# Side-chain changes in a minibinder against a UPF0235 protein

The target is the UPF0235 protein SAMN05216241_103101 from Alphaproteobacteria. Its site consists mostly of strands and loops, with charged side chains among nonpolar ones.

Target sequence: MDGPWDQLADGLRLRVRAQPGAKADRIDGLHAHADGRPALKVRVRAPAQDGKANTALTAFLAKRWGLKKADVTLTAGQTGRDKTVHLRGDPAELAARLAADCE

The binder has 66 residues and faces the site with its second and third helices.

Starting sequence: SNLSPEELERLRRRFEREMREAAKKAPETARYAYEYTMRRARETGNYAAAFRLGVLLARLILRDDQ

Predicted structure:
């Protein structure tokens, strides 16, 4: 099954739909990205202002999947809800870690 | 999973119908999702899996609450 990512030589490029200002950090499963592809919907408590939600998003995902913070980077969508996150690591290992959260 | 030709055709019609409904709500996103579904079908040769993905995408578009 196609996950909400593209496989890269050095990891995964994950599509994320972020919801800032939520009551808790949570992964909500799949969402339709603006480009028509599946994305992972992620709620974060942090507000949208001043990059706070972006920092919270990458930190939450790193903790959720047991990755180093340096291995989770926001590569697109800094000012919108439709974001791209790079996950550095072995693509097959990463896909296995993400599987339960992508349904 | 192997679908009969009849089951595959029913799934295709469902995909088409669901995407038409999604296009009423978000026409550009629905168009992109349709094209993505068809590209995946061609690339993989697995039309059943692609149409199931397309139905899922249509439902996600319709569910989208911002």
């Amino acid at each position: 099954m196609d996950g909400p990512w593209d496989q890269l030589a050095d990891g995964l490029r994950l599509r994320v739909r972020a919801q800032p200002g939520a009551k808790a950090d949570r992964i909500d499963g799949l969402h339709a990205h603006a480009d028509g592809r599946p994305a992972l919907k992620v709620r974060v408590r942090a507000p949208a202002q001043d990059g706070k939600a972006n920092t919270a998003l990458t930190a939450f995902l790193a903790k959720r999947w047991g990755l180093k913070k340096a291995d989770v980077t926001l590569t697109a969508g800094q000012t919108g809800r439709d974001k791209t996150v790079h996950l550095r690591g072995d693509p097959a290992e990463l896909a296995a870690r993400l599987a339960a959260d992508c349904e | 999973s192997n679908l009969s030709p009849e089951e595959l055709e029913r799934l295709r019609r469902r995909f088409e119908r669901e995407m038409r409904e999604a296009a009423k709500k978000a026409p550009e996103t629905a168009r992109y999702a349709y094209e993505y579904t068809m590209r995946r079908a061609r690339e993989t040769g697995n039309y059943a899996a692609a149409f199931r993905l397309g139905v899922l995408l249509a439902r996600l578009i319709l569910r989208d609450d911002q």

All structures and binding effects here are computed predictions, with no experimental measurement behind them. Each mutant is built on, and compared with, the best design so far, called the template.

## T to A at position 29, R to K at position 40

Together, these helix 2 mutations send computed binding sharply down. In the template, T29 grazes target H33, A34 and G36, and R40 forms a salt bridge with target D2. The mutant has no reliable pose, and the two effects cannot be separated.

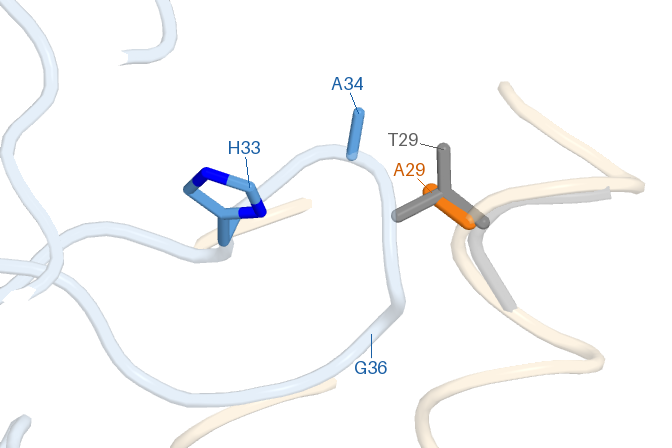
T29A overlaid on the template's pose near target H33, A34 and G36, with the old side chain gray, the new one orange and target residues blue. In every panel, a dashed line is a polar contact in that particular model; the description keeps to bonds found in a majority of the models.

## Y to K at position 36, I to M at position 61

Computed binding falls steeply with lysine at 36 and methionine at 61. The original Y36 rests against target R37, and I61 against target A32. Lysine might be repelled by that arginine, but the mutant cannot be placed with confidence, and either mutation could be responsible.

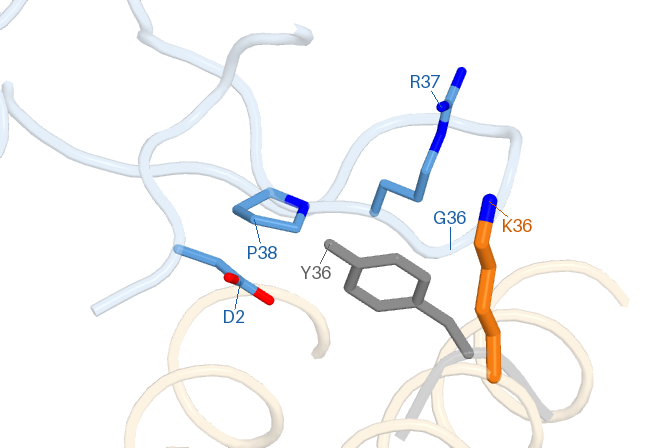
Y36K overlaid on the template's pose near target D2, G36, R37 and P38.

## L to F at position 57

Phenylalanine at 57 brings computed binding far down. The leucine, in helix 3, lies against target P38. No dependable pose emerges for the mutant, perhaps because a rigid ring does not fit there.

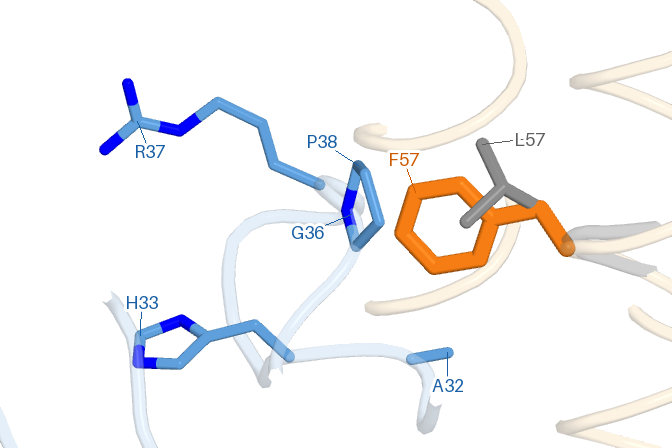
L57F overlaid on the template's pose near target A32, R37 and P38.

## Y to A at position 32

With alanine at 32, computed binding goes up. The tyrosine in helix 2 leans on target D35, whereas alanine only brushes D35 and G36. Hydrogen bonds appear elsewhere: binder T29 to the backbone of target A34, Y36 to target R15, and R40 to the backbone of target W5.

Removing the ring may let the helix settle against the target, so that giving up a local contact improves others. This mutant becomes the template.

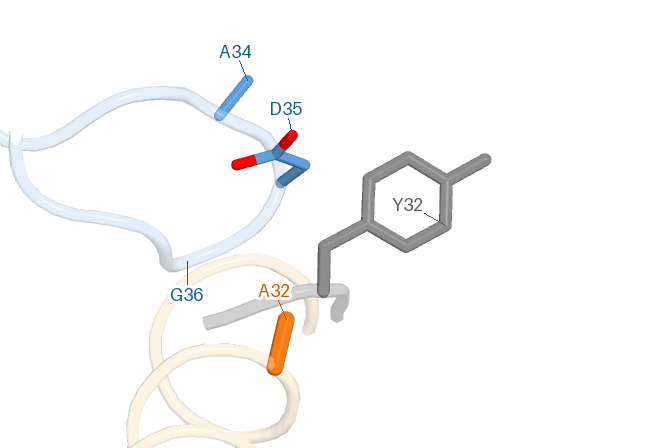
Y32A beside target A34, D35 and G36.

## A to W at position 32, L to F at position 57

Introducing both aromatic residues drives computed binding far down. Binder A32 sits lightly by target D35 and G36, while L57 meets target A32 and P38. The mutant lacks a credible pose. Since phenylalanine alone harms the starting design, tryptophan's share is unknown.

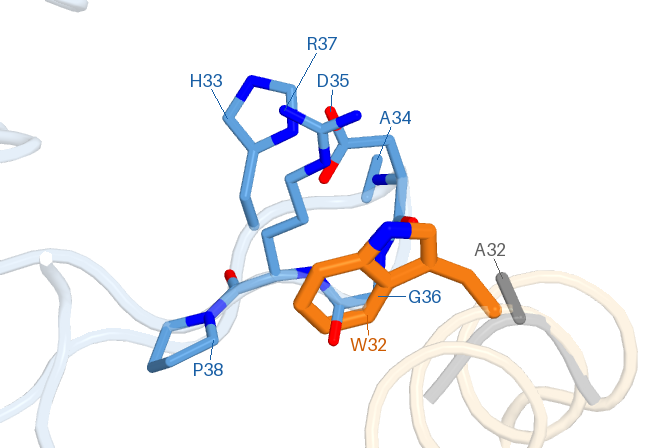
A32W overlaid on the template's pose near target H33 through P38.

## Q to W at position 66

Tryptophan at the binder's C terminus lowers computed binding greatly. Glutamine skims target R17, H31 and A32, and tryptophan settles onto that alanine. However, binder Y36 loses its bond to target R15, and R40 its links to target W5 and D6. The new packing may come at the expense of helix 2.

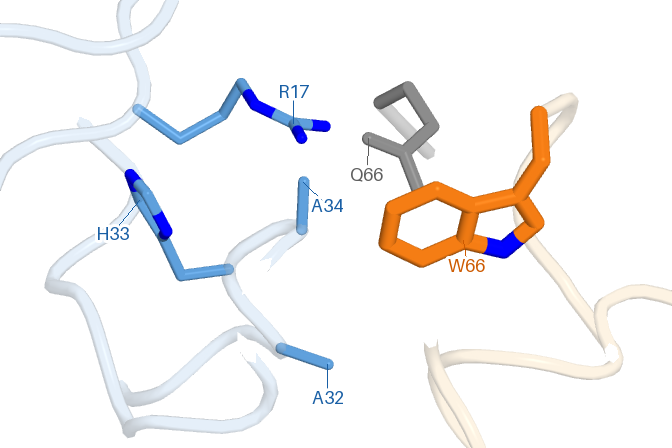
Q66W near target R17, A32 and H33, with the template overlaid on the mutant's pose.

## L to N at position 53

Computed binding goes down with asparagine at 53. This helix 3 leucine covers target D2, G3 and P38, but asparagine hardly reaches D2, and binder T29 and Y36 lose their hydrogen bonds. A polar amide probably cannot replace leucine's nonpolar surface.

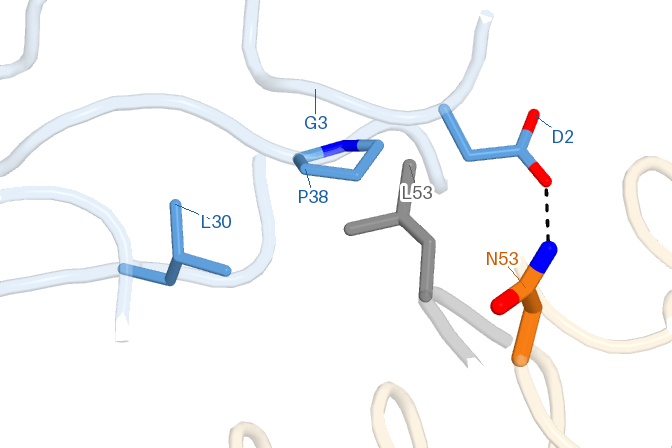
L53N beside target D2, G3, L30 and P38.

## L to F at position 57, with alanine at 32

On the current template, phenylalanine at 57 again sends computed binding steeply down. Leucine's packing against target A32 and P38 gives way to an uncertain pose. Trimming binder position 32 evidently does not make room for this ring.

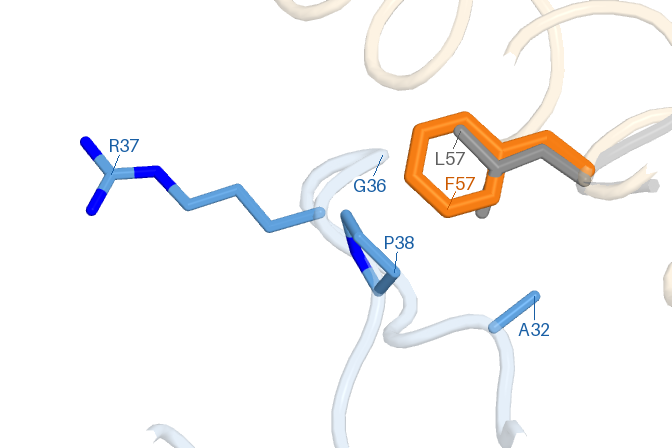
L57F overlaid on the template's pose near target A32, G36, R37 and P38.

## A to S at position 33, R to K at position 40

Serine at 33 with lysine at 40 leaves computed binding about level. Serine keeps alanine's contact with target G36 and adds a hydrogen bond to its backbone. Lysine retains neither arginine's salt bridges to target D2 and D6 nor its bond to W5. The serine may compensate, or lysine's charge may still help from a distance. Neither mutation is kept.

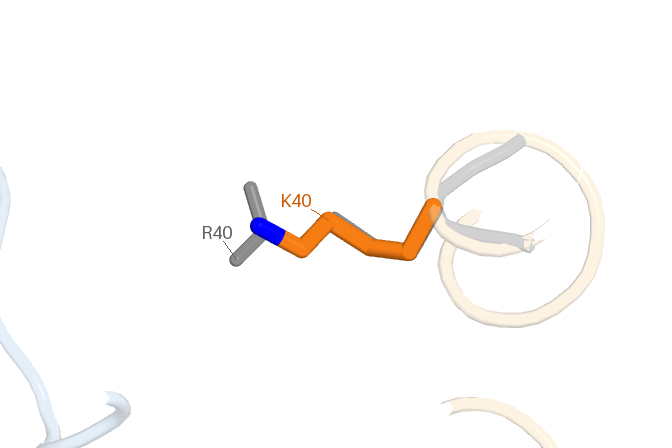
R40K, with the template overlaid on the mutant's pose and no target residue close enough to draw.

## L to I at position 53, I to H at position 61

This pair of helix 3 mutations cuts computed binding severely. In the template, L53 contacts target D2, G3 and P38, and I61 just reaches target A32. Isoleucine branches closer to the backbone than leucine, and histidine adds polarity, but without a trustworthy pose the cause is unresolved.

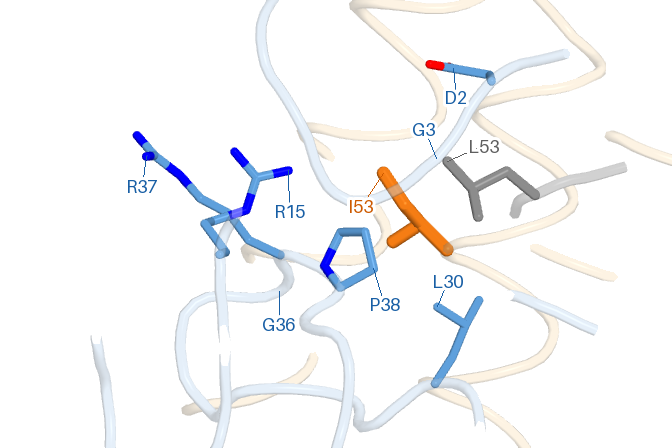
L53I overlaid on the template's pose near target D2, G3, L30 and P38.

## R to E at position 39

Reversing the charge at 39 takes computed binding down. Neither side chain holds a lasting target contact, so direct contacts do not explain the result. Binder T29 and Y36 lose their hydrogen bonds, which suggests an indirect effect on helix 2.

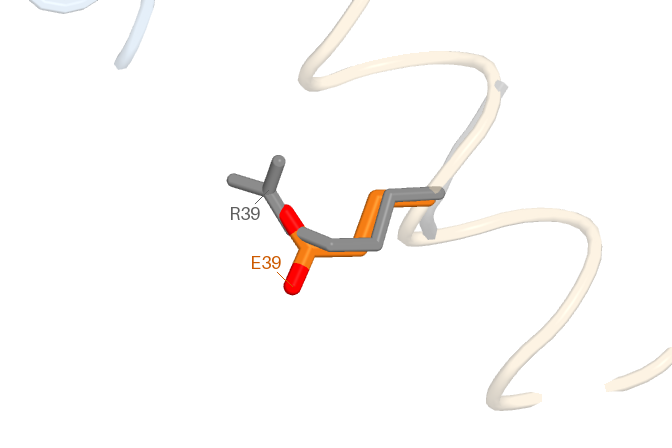
R39E, with the template overlaid on the mutant's pose and no target residue within drawing range.

## A to Q at position 32

Computed binding drops sharply with glutamine at 32. It presses on target D35 more than alanine does, yet the hydrogen bonds from binder T29, Y36 and R40 disappear. These are the bonds gained on removing tyrosine, which supports the inference that this position needs a small residue.

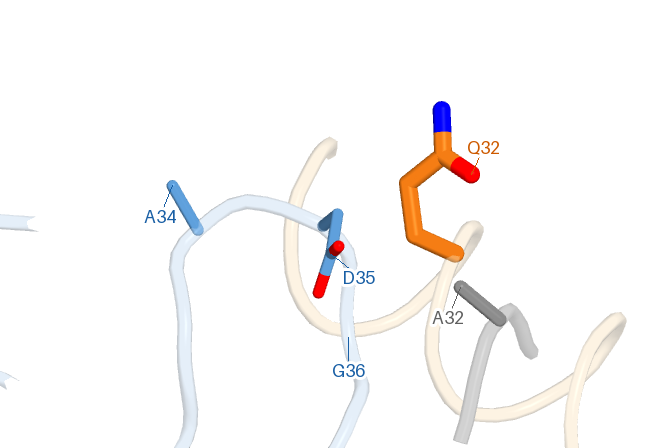
A32Q beside target A34, D35 and G36.

## R to Y at position 40

Tyrosine at 40 causes a large fall in computed binding. Arginine pairs with target D2 and D6 and bonds to the W5 backbone, while the mutant has no convincing pose. A neutral ring seems poorly suited to this acidic patch.

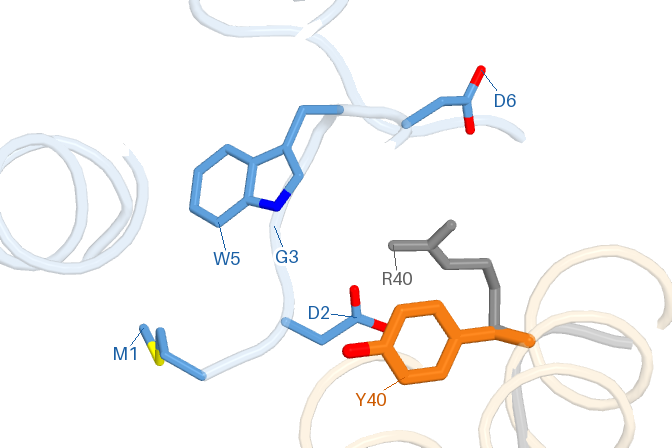
R40Y overlaid on the template's pose near target D2, W5 and D6.

## Y to E at position 36, D to H at position 65

With glutamate at 36 and histidine at 65, computed binding goes far down. Tyrosine bonds to target R15 and lies across R37 and P38, whereas glutamate contacts only target G36 and R37. Binder position 65 loses its backbone hydrogen bond to target H31, and the binder shifts. Either mutation could contribute.

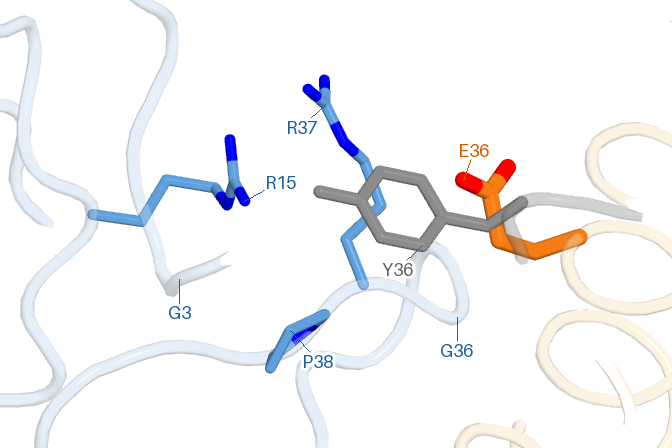
Y36E beside target R15, G36, R37 and P38.

## R to I at position 40

Isoleucine at 40 pulls computed binding down heavily. Arginine's links to target D2, W5 and D6 vanish, and the pose moves. Lysine also loses these links but is tolerated alongside S33, so positive charge may matter beyond any particular salt bridge.

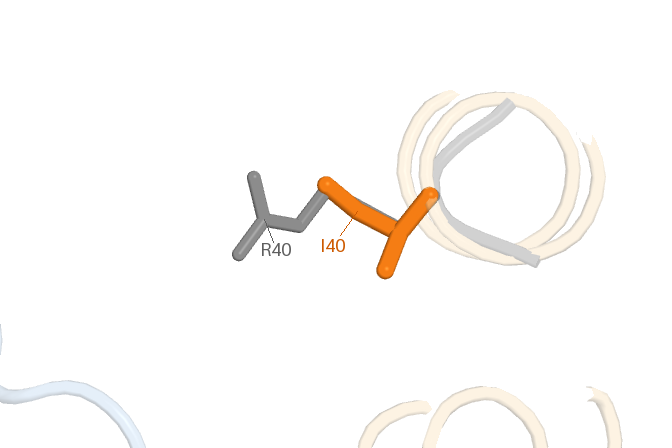
R40I, with the template overlaid on the mutant's pose and no target residue near enough to show.

## L to M at position 57

Computed binding rises with methionine at 57. It keeps leucine's contacts with target A32 and P38 and also reaches R37, although binder T29 loses its hydrogen bond. A flexible, unbranched chain can probably follow a surface that phenylalanine cannot. This mutant is the new template.

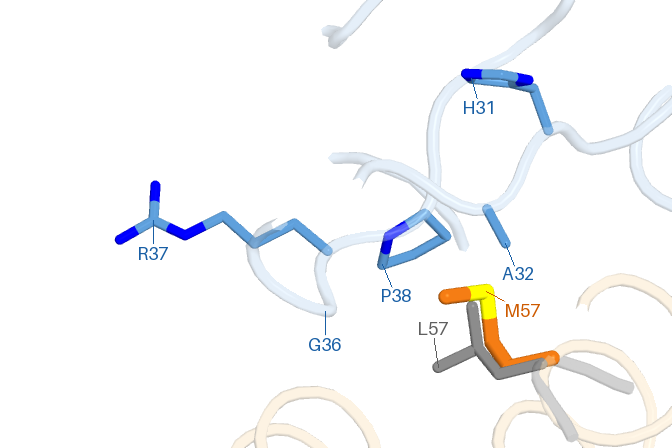
L57M beside target A32, R37 and P38.

## L to S at position 60

Serine at 60 leaves computed binding essentially unchanged. Leucine's packing against target L30 and H31 is exchanged for hydrogen bonds to the backbone of target L30 and A32, while binder R40 loses its salt bridge to target D6. Gains and losses appear to balance, and the template keeps leucine.

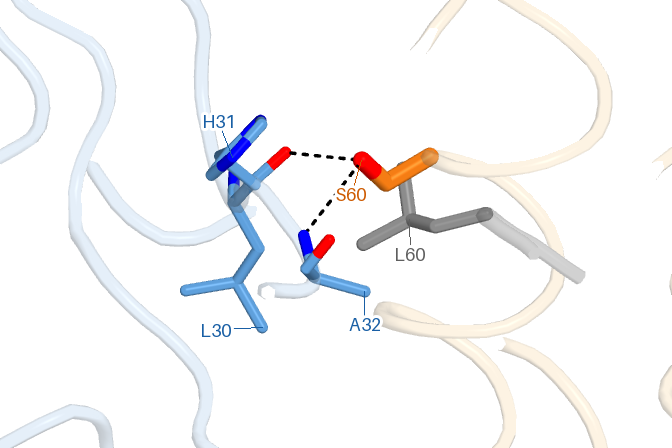
L60S beside target L30, H31 and A32.

## A to T at position 33, A to H at position 49

Replacing both alanines moves computed binding down. Threonine touches target G36 less than alanine does, and histidine, like the alanine it replaces, only grazes the target's N terminus. Binder Y36 loses its bond to target R15, and R40 its links to target W5 and D6. Extra bulk at either position may unsettle helix 2.

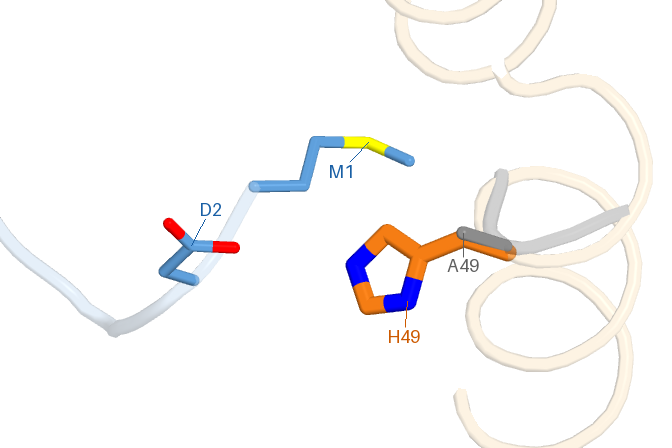
A49H near target M1 and D2, with the template overlaid on the mutant's pose.

## L to S at position 60, D to N at position 65

Computed binding goes up when serine at 60 accompanies asparagine at 65. Serine keeps leucine's contact with target L30 but not H31, and asparagine gives up aspartate's faint contact with that histidine. Nearby, binder I61 closes against target A32, and D64 gains a salt bridge to target K41.

Because serine alone is neutral, the gain seems to require N65, by itself or together with S60. Removing a neighboring negative charge may help D64 pair with the lysine. Both mutations are kept.

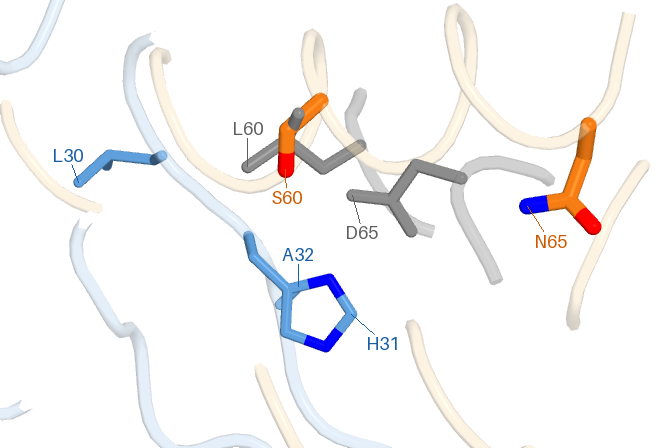
L60S and D65N with target L30, H31 and A32.

## The resulting design

The best design carries A32, M57, S60 and N65, and its computed binding is far above that of the start, with a confidently predicted interface.

Final sequence: SNLSPEELERLRRRFEREMREAAKKAPETARAAYEYTMRRARETGNYAAAFRLGVLMARSILRDNQ

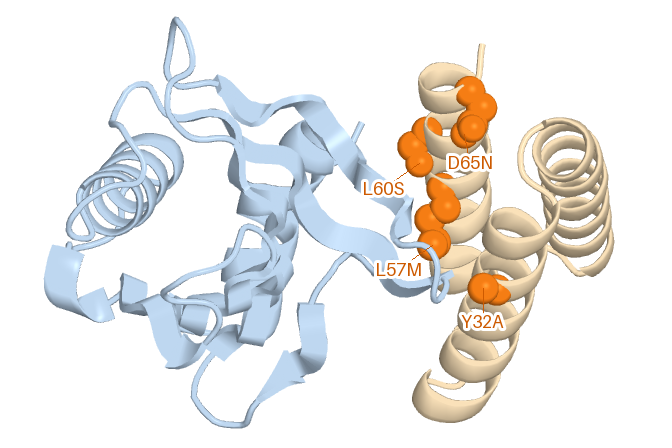
The whole complex, with the target pale blue, the binder pale orange and side chains that differ from the start as orange spheres.

## What this target wants from a binder

On helix 2, the predictions favor tyrosine at 36, bonding to target R15 and covering G36 through P38, and arginine at 40, engaging target D2, D6 and the W5 backbone. A small residue at binder position 32 appears to let these contacts form.

On helix 3, they favor leucine at 53 against target D2 and G3, and flexible methionine at 57 against target P38. Binder L56 and S60 meet target L30, and I61 meets target A32. Neutral asparagine at 65, paired with S60, accompanies a salt bridge from binder D64 to target K41.

The predictions argue against bulk at binder position 32, glutamate at 39, uncharged residues at 40, asparagine at 53, phenylalanine at 57 and tryptophan at 66. They favor added packing when it leaves the polar contacts of Y36 and R40 intact.